# Replacements in a minibinder against a DUF4440 protein

The target is a DUF4440 domain-containing protein from Micromonosporaceae.

Target sequence: MTSAAADGLLSEVSALQAAYCRGVDDRDPDLLRAIVADDVEVVGADGVLRTGAEEFVGLFARYWTSAASPVLHLVSNVEVLGDGDPLAVQALFHSVSRTADDQIVQTWGRYRDLVTRAGHGGLVFAAKRISVVHRR

Starting binder: MRRKPRPNADNLDLSDPEDRELAERFLAAADAGDRAGMRAAARELGYSMLMLFLAREEIREKLRR

Structure prediction before any mutation:
């Protein structure tokens, strides 16, 4: 892979991660559905494996019900591992939210993902694993 | 799937011939870009597709033994 092609791929993967963060933060199930494969695997912080786009979206619907709002997700340290299909991708995330009693809650964690091209040519998640490292 | 949960893929034990066949099936599916095949083989081994995909080179080495 050339250096210019690797930079372009990293940019595409970073945009996909940003779309995920926007979909979660804006409570946008249609956006979340659009950025995953029909057969996506997801492992949330509860460690439970779920499969399928509707299971993926449903995880966040439950999260939105239980989470104090608003929530803001930041993603960083995005790395593309390899150049095949699917692509392995990792990143760090930081989320900030406010409880009903006005307390700030912060979470730091990792995304470990598989990414592939959809039929329309854009990148989608084939798998996403969300792990919490620290919460305060 | 009725198998006991397995540790992470670093500790994958492939001494069982059925497990070796499943690991070979997983790698063939990975080489072919066949996510459904990867998922099926991984789940029979007690893992997610993601976990085994990340460990695929280690799995190849274990299969050479």
């Amino acid at each position: 892979m050339t250096s210019a092609a690797a930079d372009g791929l990293l940019s595409e993967v970073s945009a996909l991660q940003a779309a995920y963060c926007r979909g979660v933060d804006d409570r946008d199930p249609d956006l979340l559905r659009a950025i995953v494969a029909d057969d996506v695997e997801v492992v949330g912080a509860d460690g439970v494996l779920r499969t399928g786009a509707e299971e993926f979206v449903g995880l966040f619907a439950r999260y939105w019900t239980s989470a104090a709002s608003p929530v803001l997700h930041l993603v960083s340290n995005v790395e593309v591992l390899g150049d095949g299909d699917p692509l392995a991708v990792q990143a760090l995330f930081h989320s900030v939210s406010r409880t009903a009693d006005d307390q700030i809650v912060q979470t730091w964690g990792r995304y470990r993902d598989l990414v592939t091209r959809a039929g329309h040519g854009g990148l989608v998640f084939a798998a996403k694993r969300i792990s919490v490292v620290h919460r305060r | 799937m009725r198998r006991k949960p397995r540790p992470n893929a670093d500790n994958l034990d492939l001494s069982d011939p059925e497990d070796r066949e499943l690991a070979e099936r997983f790698l063939a599916a990975a080489d072919a870009g066949d996510r459904a095949g990867m998922r099926a083989a991984a789940r029979e081994l007690g893992y997610s597709m993601l976990m085994l995909f990340l460990a695929r080179e280690e799995i190849r080495e274990k299969l050479r033994r």

All structures and effects on binding described here come from computation, not experiment.

## Phenylalanine 53 to tyrosine

What does an added hydroxyl do in the binder's third helix?

Prediction: The candidate binds about as tightly as the parent sequence, which is kept. Both rings rest against target Pro86 and Leu114, and tyrosine's hydrogen bond to the Pro86 backbone brings no evident gain.

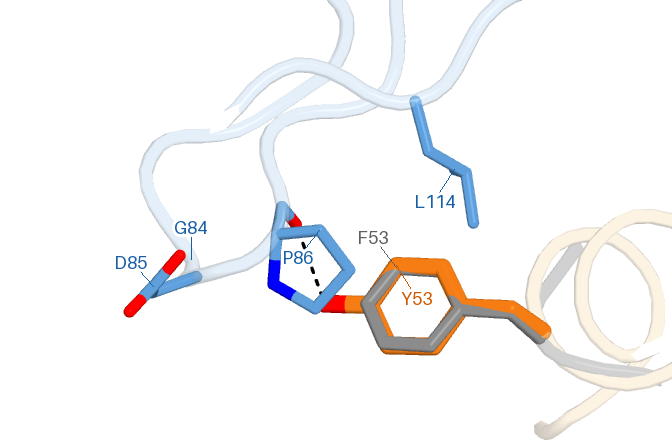
Phenylalanine 53 to tyrosine near target Pro86 and Leu114, with the old side chain gray, the new orange and the target blue. Only one of the repeated predictions is pictured each time, with dashes for its possible hydrogen bonds; the text follows the consensus of the predictions, so the two can differ.

## Alanine 30 to proline, methionine 49 to valine

How do these replacements in helices 1 and 3 fare?

Prediction: Binding is far weaker, with no reliable pose. Binder Ala30 only grazes target Asp85, while Met49 lies against target Glu41 and Leu114. Proline may disrupt the helix, or valine may lack methionine's reach.

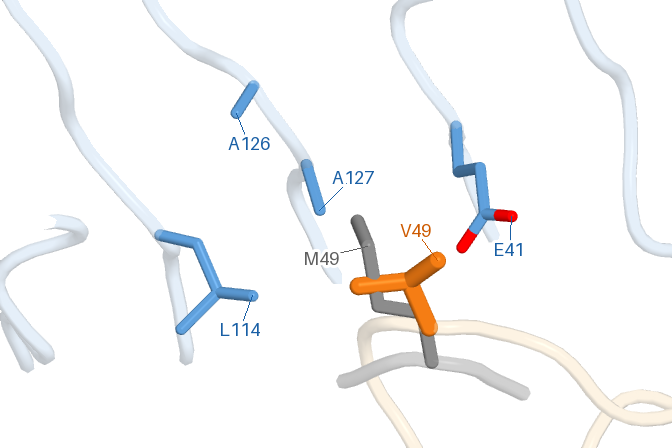
Methionine 49 to valine near target Glu41 and Leu114.

## Arginine 39 to valine

What follows from this replacement in helix 2?

Prediction: The candidate binds more weakly, and its placement is uncertain. Binder Arg39 forms a salt bridge with target Asp39 and touches Glu41 and Thr51. Short, neutral valine probably cannot serve this acidic patch.

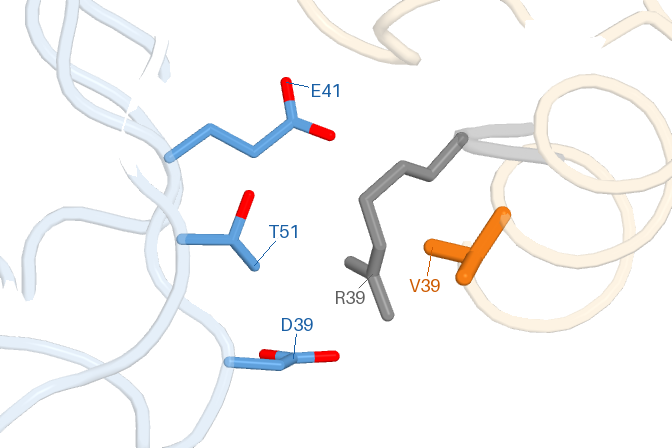
Arginine 39 to valine near target Asp39, Glu41 and Thr51.

## Arginine 43 to glutamate, leucine 50 to methionine

Do these replacements in helices 2 and 3 help?

Prediction: Binding weakens. Binder Glu43 loses arginine's salt bridge to target Glu41 and hydrogen bond to Thr51, possibly through charge repulsion. Binder Met50 keeps target Leu114 and Ala127 but trades Arg129 for Glu41.

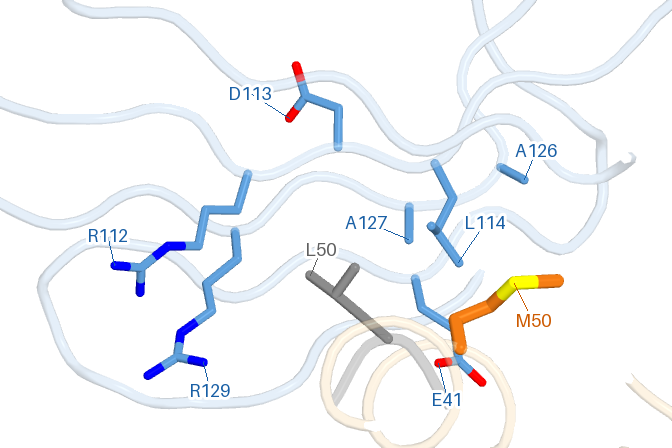
Leucine 50 to methionine near target Glu41, Leu114 and Arg129.

## Glycine 33 to serine, leucine 54 to phenylalanine

What happens when a loop residue and a helix 3 residue both grow?

Prediction: The candidate binds more tightly and becomes the parent sequence. Binder Ser33 hydrogen-bonds to the backbone of target Asp85, which glycine only brushes. Binder Phe54 spreads across target Ala88, Arg112, Asp113 and Leu114, where leucine hardly reaches Ala88. Either could explain the gain.

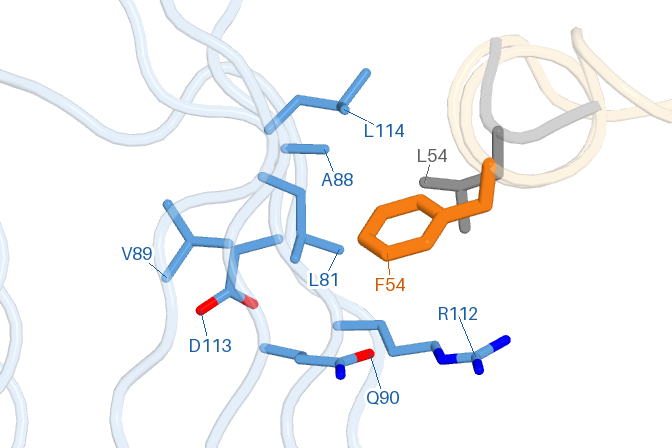
Leucine 54 to phenylalanine near target Ala88, Arg112 and Leu114.

## Methionine 38 to tyrosine, phenylalanine 53 to tyrosine

How do tyrosines fare in helices 2 and 3?

Prediction: Binding is much weaker, and no dependable pose emerges. Both original residues lean on target Pro86. Binder Tyr53 alone was tolerated earlier, suggesting that a ring at 38 crowds this spot.

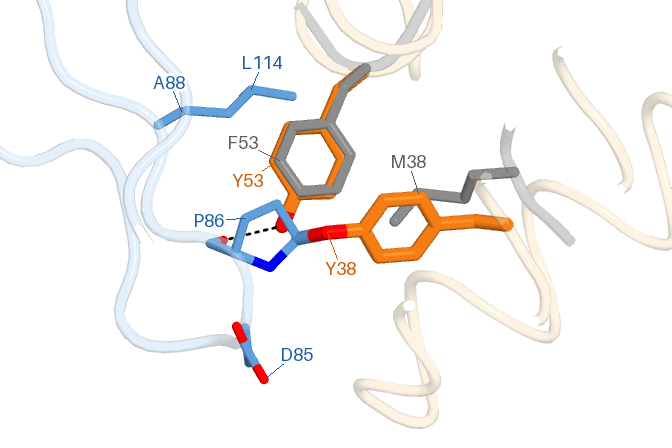
Methionine 38 and phenylalanine 53 to tyrosine near target Pro86.

## Arginine 43 to methionine, phenylalanine 53 to isoleucine

Do aliphatic side chains suit these helical positions?

Prediction: The candidate binds far more weakly, without a trustworthy pose. Binder Arg43 has no stable contact in the parent sequence, so the likelier cause is losing the Phe53 ring from target Pro86, Ala88 and Leu114.

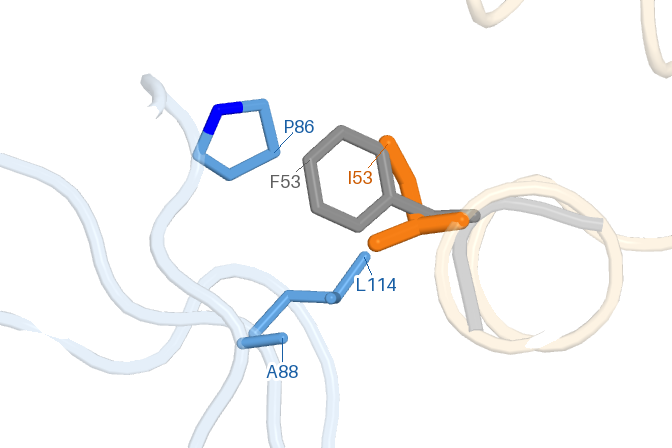
Phenylalanine 53 to isoleucine near target Pro86, Ala88 and Leu114.

## Serine 33 to lysine, arginine 35 to asparagine

What if a positive charge moves from helix 2 to the preceding loop?

Prediction: Binding is much weaker, and the pose is unresolved. Binder Ser33 bonds to target Asp85, while Arg35 pairs with target Asp39 and touches Ala126. Asparagine cannot form that salt bridge, and lysine may not fit serine's place.

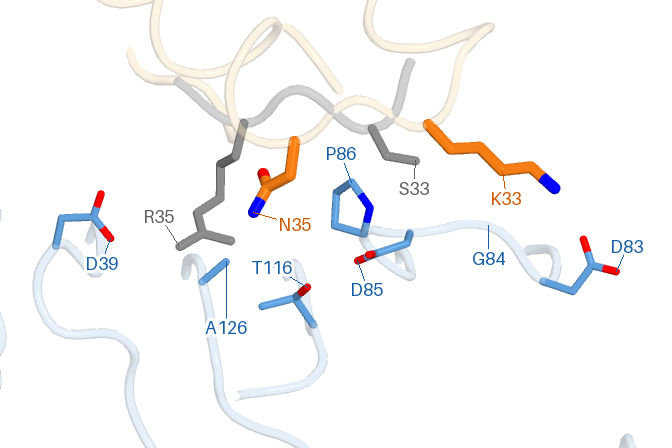
Serine 33 to lysine and arginine 35 to asparagine near target Asp39 and Asp85.

## Arginine 35 to glutamate, phenylalanine 54 to glutamate

How does the target respond to acids in helices 2 and 3?

Prediction: The candidate binds far more weakly. Binder Glu35 loses the salt bridge to target Asp39. Binder Glu54 gains one with target Arg112 but gives up the ring's broad packing, and the new bridge apparently cannot offset these losses.

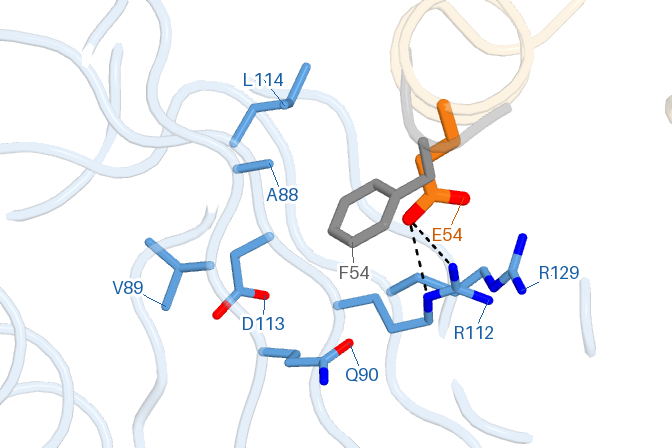
Phenylalanine 54 to glutamate near target Arg112 and Leu114.

## Arginine 39 to lysine, phenylalanine 53 to methionine

Can chemically related residues stand in at these helical positions?

Prediction: Binding is weaker. Binder Lys39 keeps the salt bridge to target Asp39 but not the one to Glu41. Binder Met53 retains target Leu114 while losing Pro86 and Ala88. Both losses may matter.

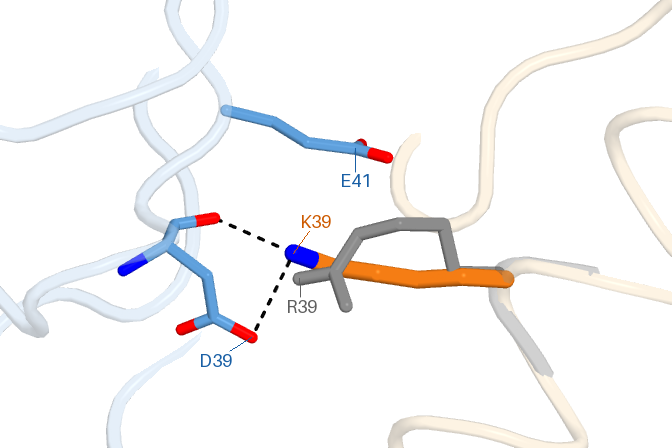
Arginine 39 to lysine near target Asp39 and Glu41.

## Arginine 6 to asparagine, serine 48 to alanine

What comes of these two loop replacements?

Prediction: The candidate binds more tightly and is carried forward. Neither residue at binder position 6 holds a steady contact, and both at 48 touch target Leu49, so these contacts do not explain the gain. Elsewhere, binder Arg43 regains target Thr51 and Met51 meets Arg129, while binder Arg39 loses its Glu41 salt bridge.

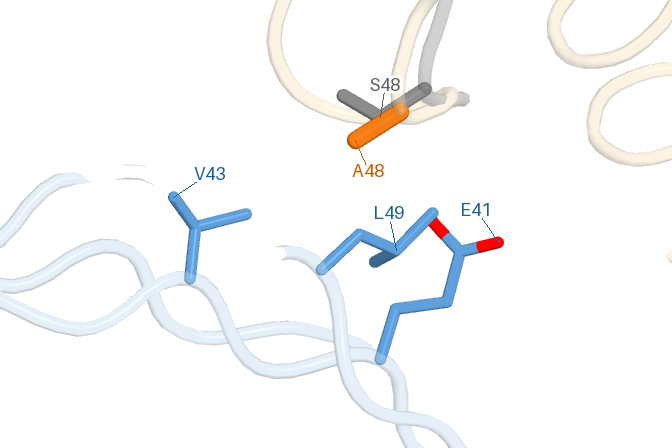
Serine 48 to alanine near target Val43 and Leu49.

## Leucine 50 to isoleucine, phenylalanine 54 to tyrosine

How does this pair in helix 3 compare?

Prediction: Binding is essentially unchanged, and the parent sequence stays. Binder Ile50 adds target Asp113 and Lys128 to leucine's partners. Binder Tyr54 hydrogen-bonds to the backbone of target Val89 and Asp113 but leaves Leu114. Gains and losses may cancel.

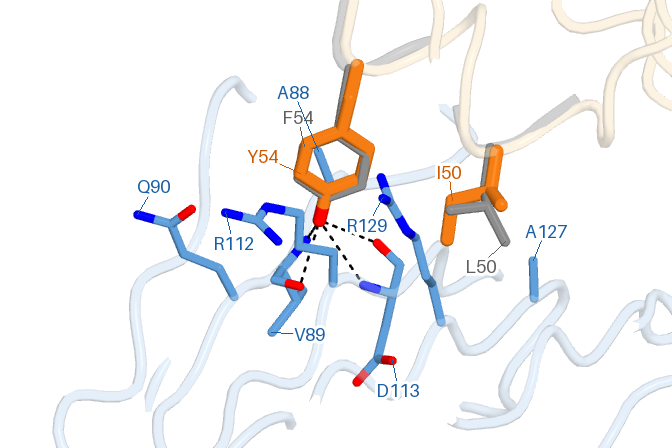
Leucine 50 to isoleucine and phenylalanine 54 to tyrosine near target Val89, Asp113 and Arg129.

## Leucine 50 to serine

What does a small polar residue do here in helix 3?

Prediction: Binding tightens, giving a new parent sequence. Binder Ser50 keeps target Leu114, gives up Ala127 and Arg129, and hydrogen-bonds to Glu41. A hydroxyl may suit these charged surroundings better than hydrophobic bulk.

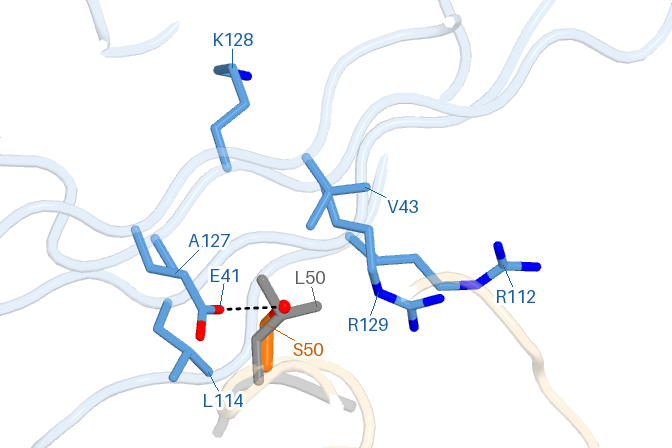
Leucine 50 to serine near target Glu41, Leu114 and Arg129.

## Arginine 3 to threonine

Does this replacement in the N-terminal loop matter?

Prediction: The candidate binds about equally well and is not kept. Neither residue has a lasting contact with the target.

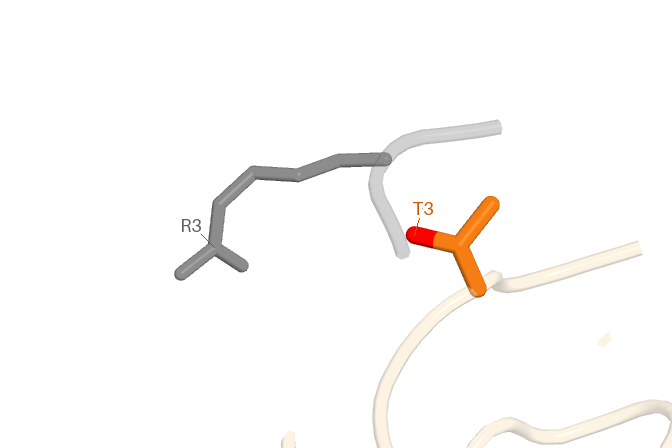
Arginine 3 to threonine, with the old binder laid onto the new pose and no target residue close enough to draw.

## Serine 33 to phenylalanine, phenylalanine 53 to valine, phenylalanine 54 to tyrosine

What results from redistributing rings across the loop and helix 3?

Prediction: Binding is far weaker, with no credible pose. Binder Tyr54 was tolerated in another pairing. Suspicion therefore falls on binder Phe33, which lacks the hydroxyl near target Asp85, and Val53, which removes the ring from target Pro86, Ala88 and Leu114.

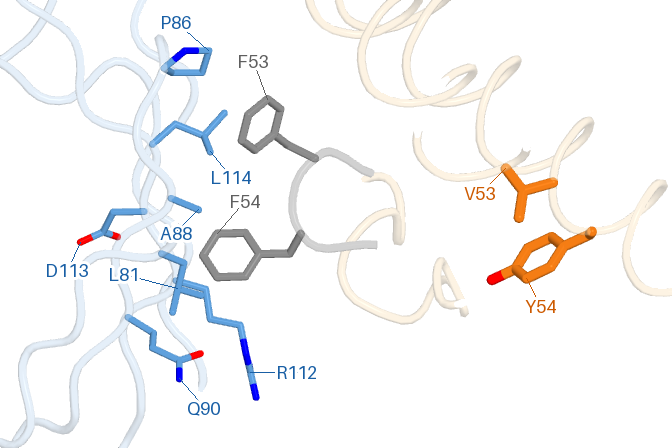
Phenylalanine 53 to valine and phenylalanine 54 to tyrosine, laid onto the earlier pose near target Pro86, Ala88 and Leu114.

## Phenylalanine 54 to glutamine

How does an amide compare with this helix 3 ring?

Prediction: The candidate binds more weakly. Binder Gln54 hydrogen-bonds to target Arg129 and the Asp113 backbone but abandons Leu81, Ala88 and Leu114. Covering that nonpolar surface seems to count for more.

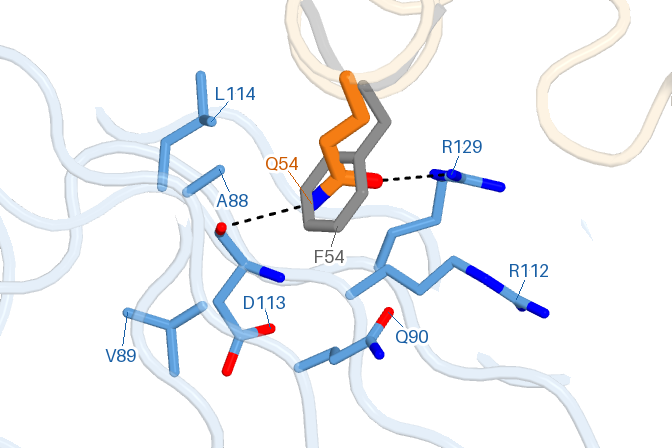
Phenylalanine 54 to glutamine near target Ala88, Asp113 and Arg129.

## Arginine 3 to threonine, leucine 27 to valine, methionine 51 to glutamine

What do these replacements in the N-terminal loop and helices 1 and 3 do together?

Prediction: The candidate binds more tightly and is kept. Binder Thr3 now hydrogen-bonds to the backbone of target Gly47, as binder Met1 and Arg2 do to target Leu49 and Asp46. Binder position 27 still lacks a steady contact, Gln51 touches target Arg129 as methionine does, and Ser50 loses its Glu41 bonds. The anchored terminus may help, but Thr3 alone made no difference.

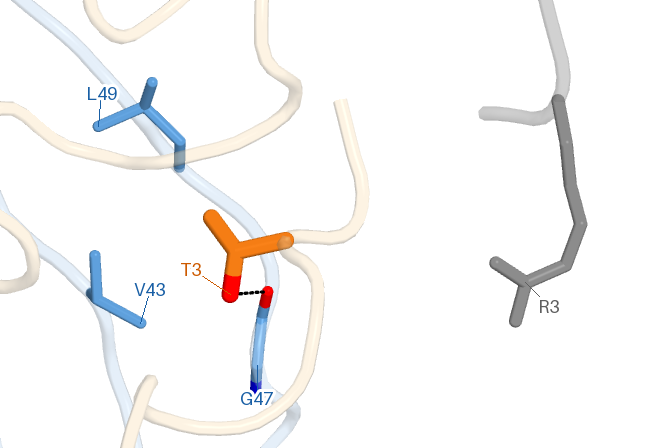
Arginine 3 to threonine near target Gly47 and Leu49, with the old binder laid onto the new pose.

## The resulting design

This last candidate is the best overall, predicted to bind far more tightly than the starting binder, with a confidently modelled interface.

Final sequence: MRTKPNPNADNLDLSDPEDRELAERFVAAADASDRAGMRAAARELGYAMSQLFFAREEIREKLRR

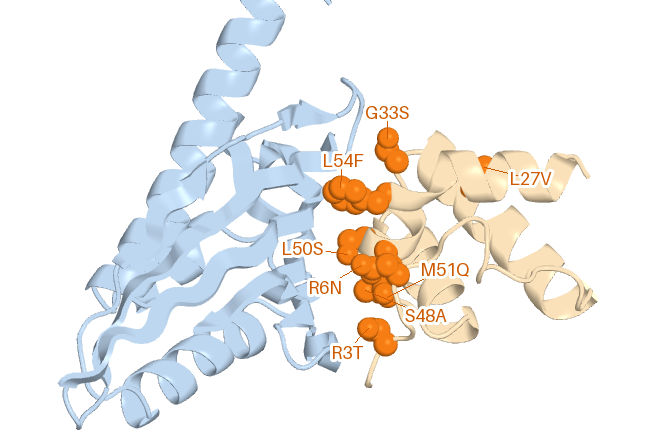
The final complex, with the target pale blue, the binder pale orange and side chains that differ from the start as orange spheres.

## What the target wants from a binder

The predictions favor aromatic rings at binder positions 53 and 54, covering target Leu81, Pro86, Ala88 and Leu114. They favor arginines at binder 35, 39 and 43, facing target Asp39 and Glu41. Serine suits binder position 50, which finally bonds to target Arg129.

Combined replacements give less certain support for serine at binder 33, methionines at 38 and 49, and an N-terminus lying along target Asp46 to Leu49.

The predictions disfavor removing or reversing the positive charges on helix 2, dropping the ring at binder 53, and trading the ring at 54 for a polar side chain, even one that gains hydrogen bonds or a salt bridge.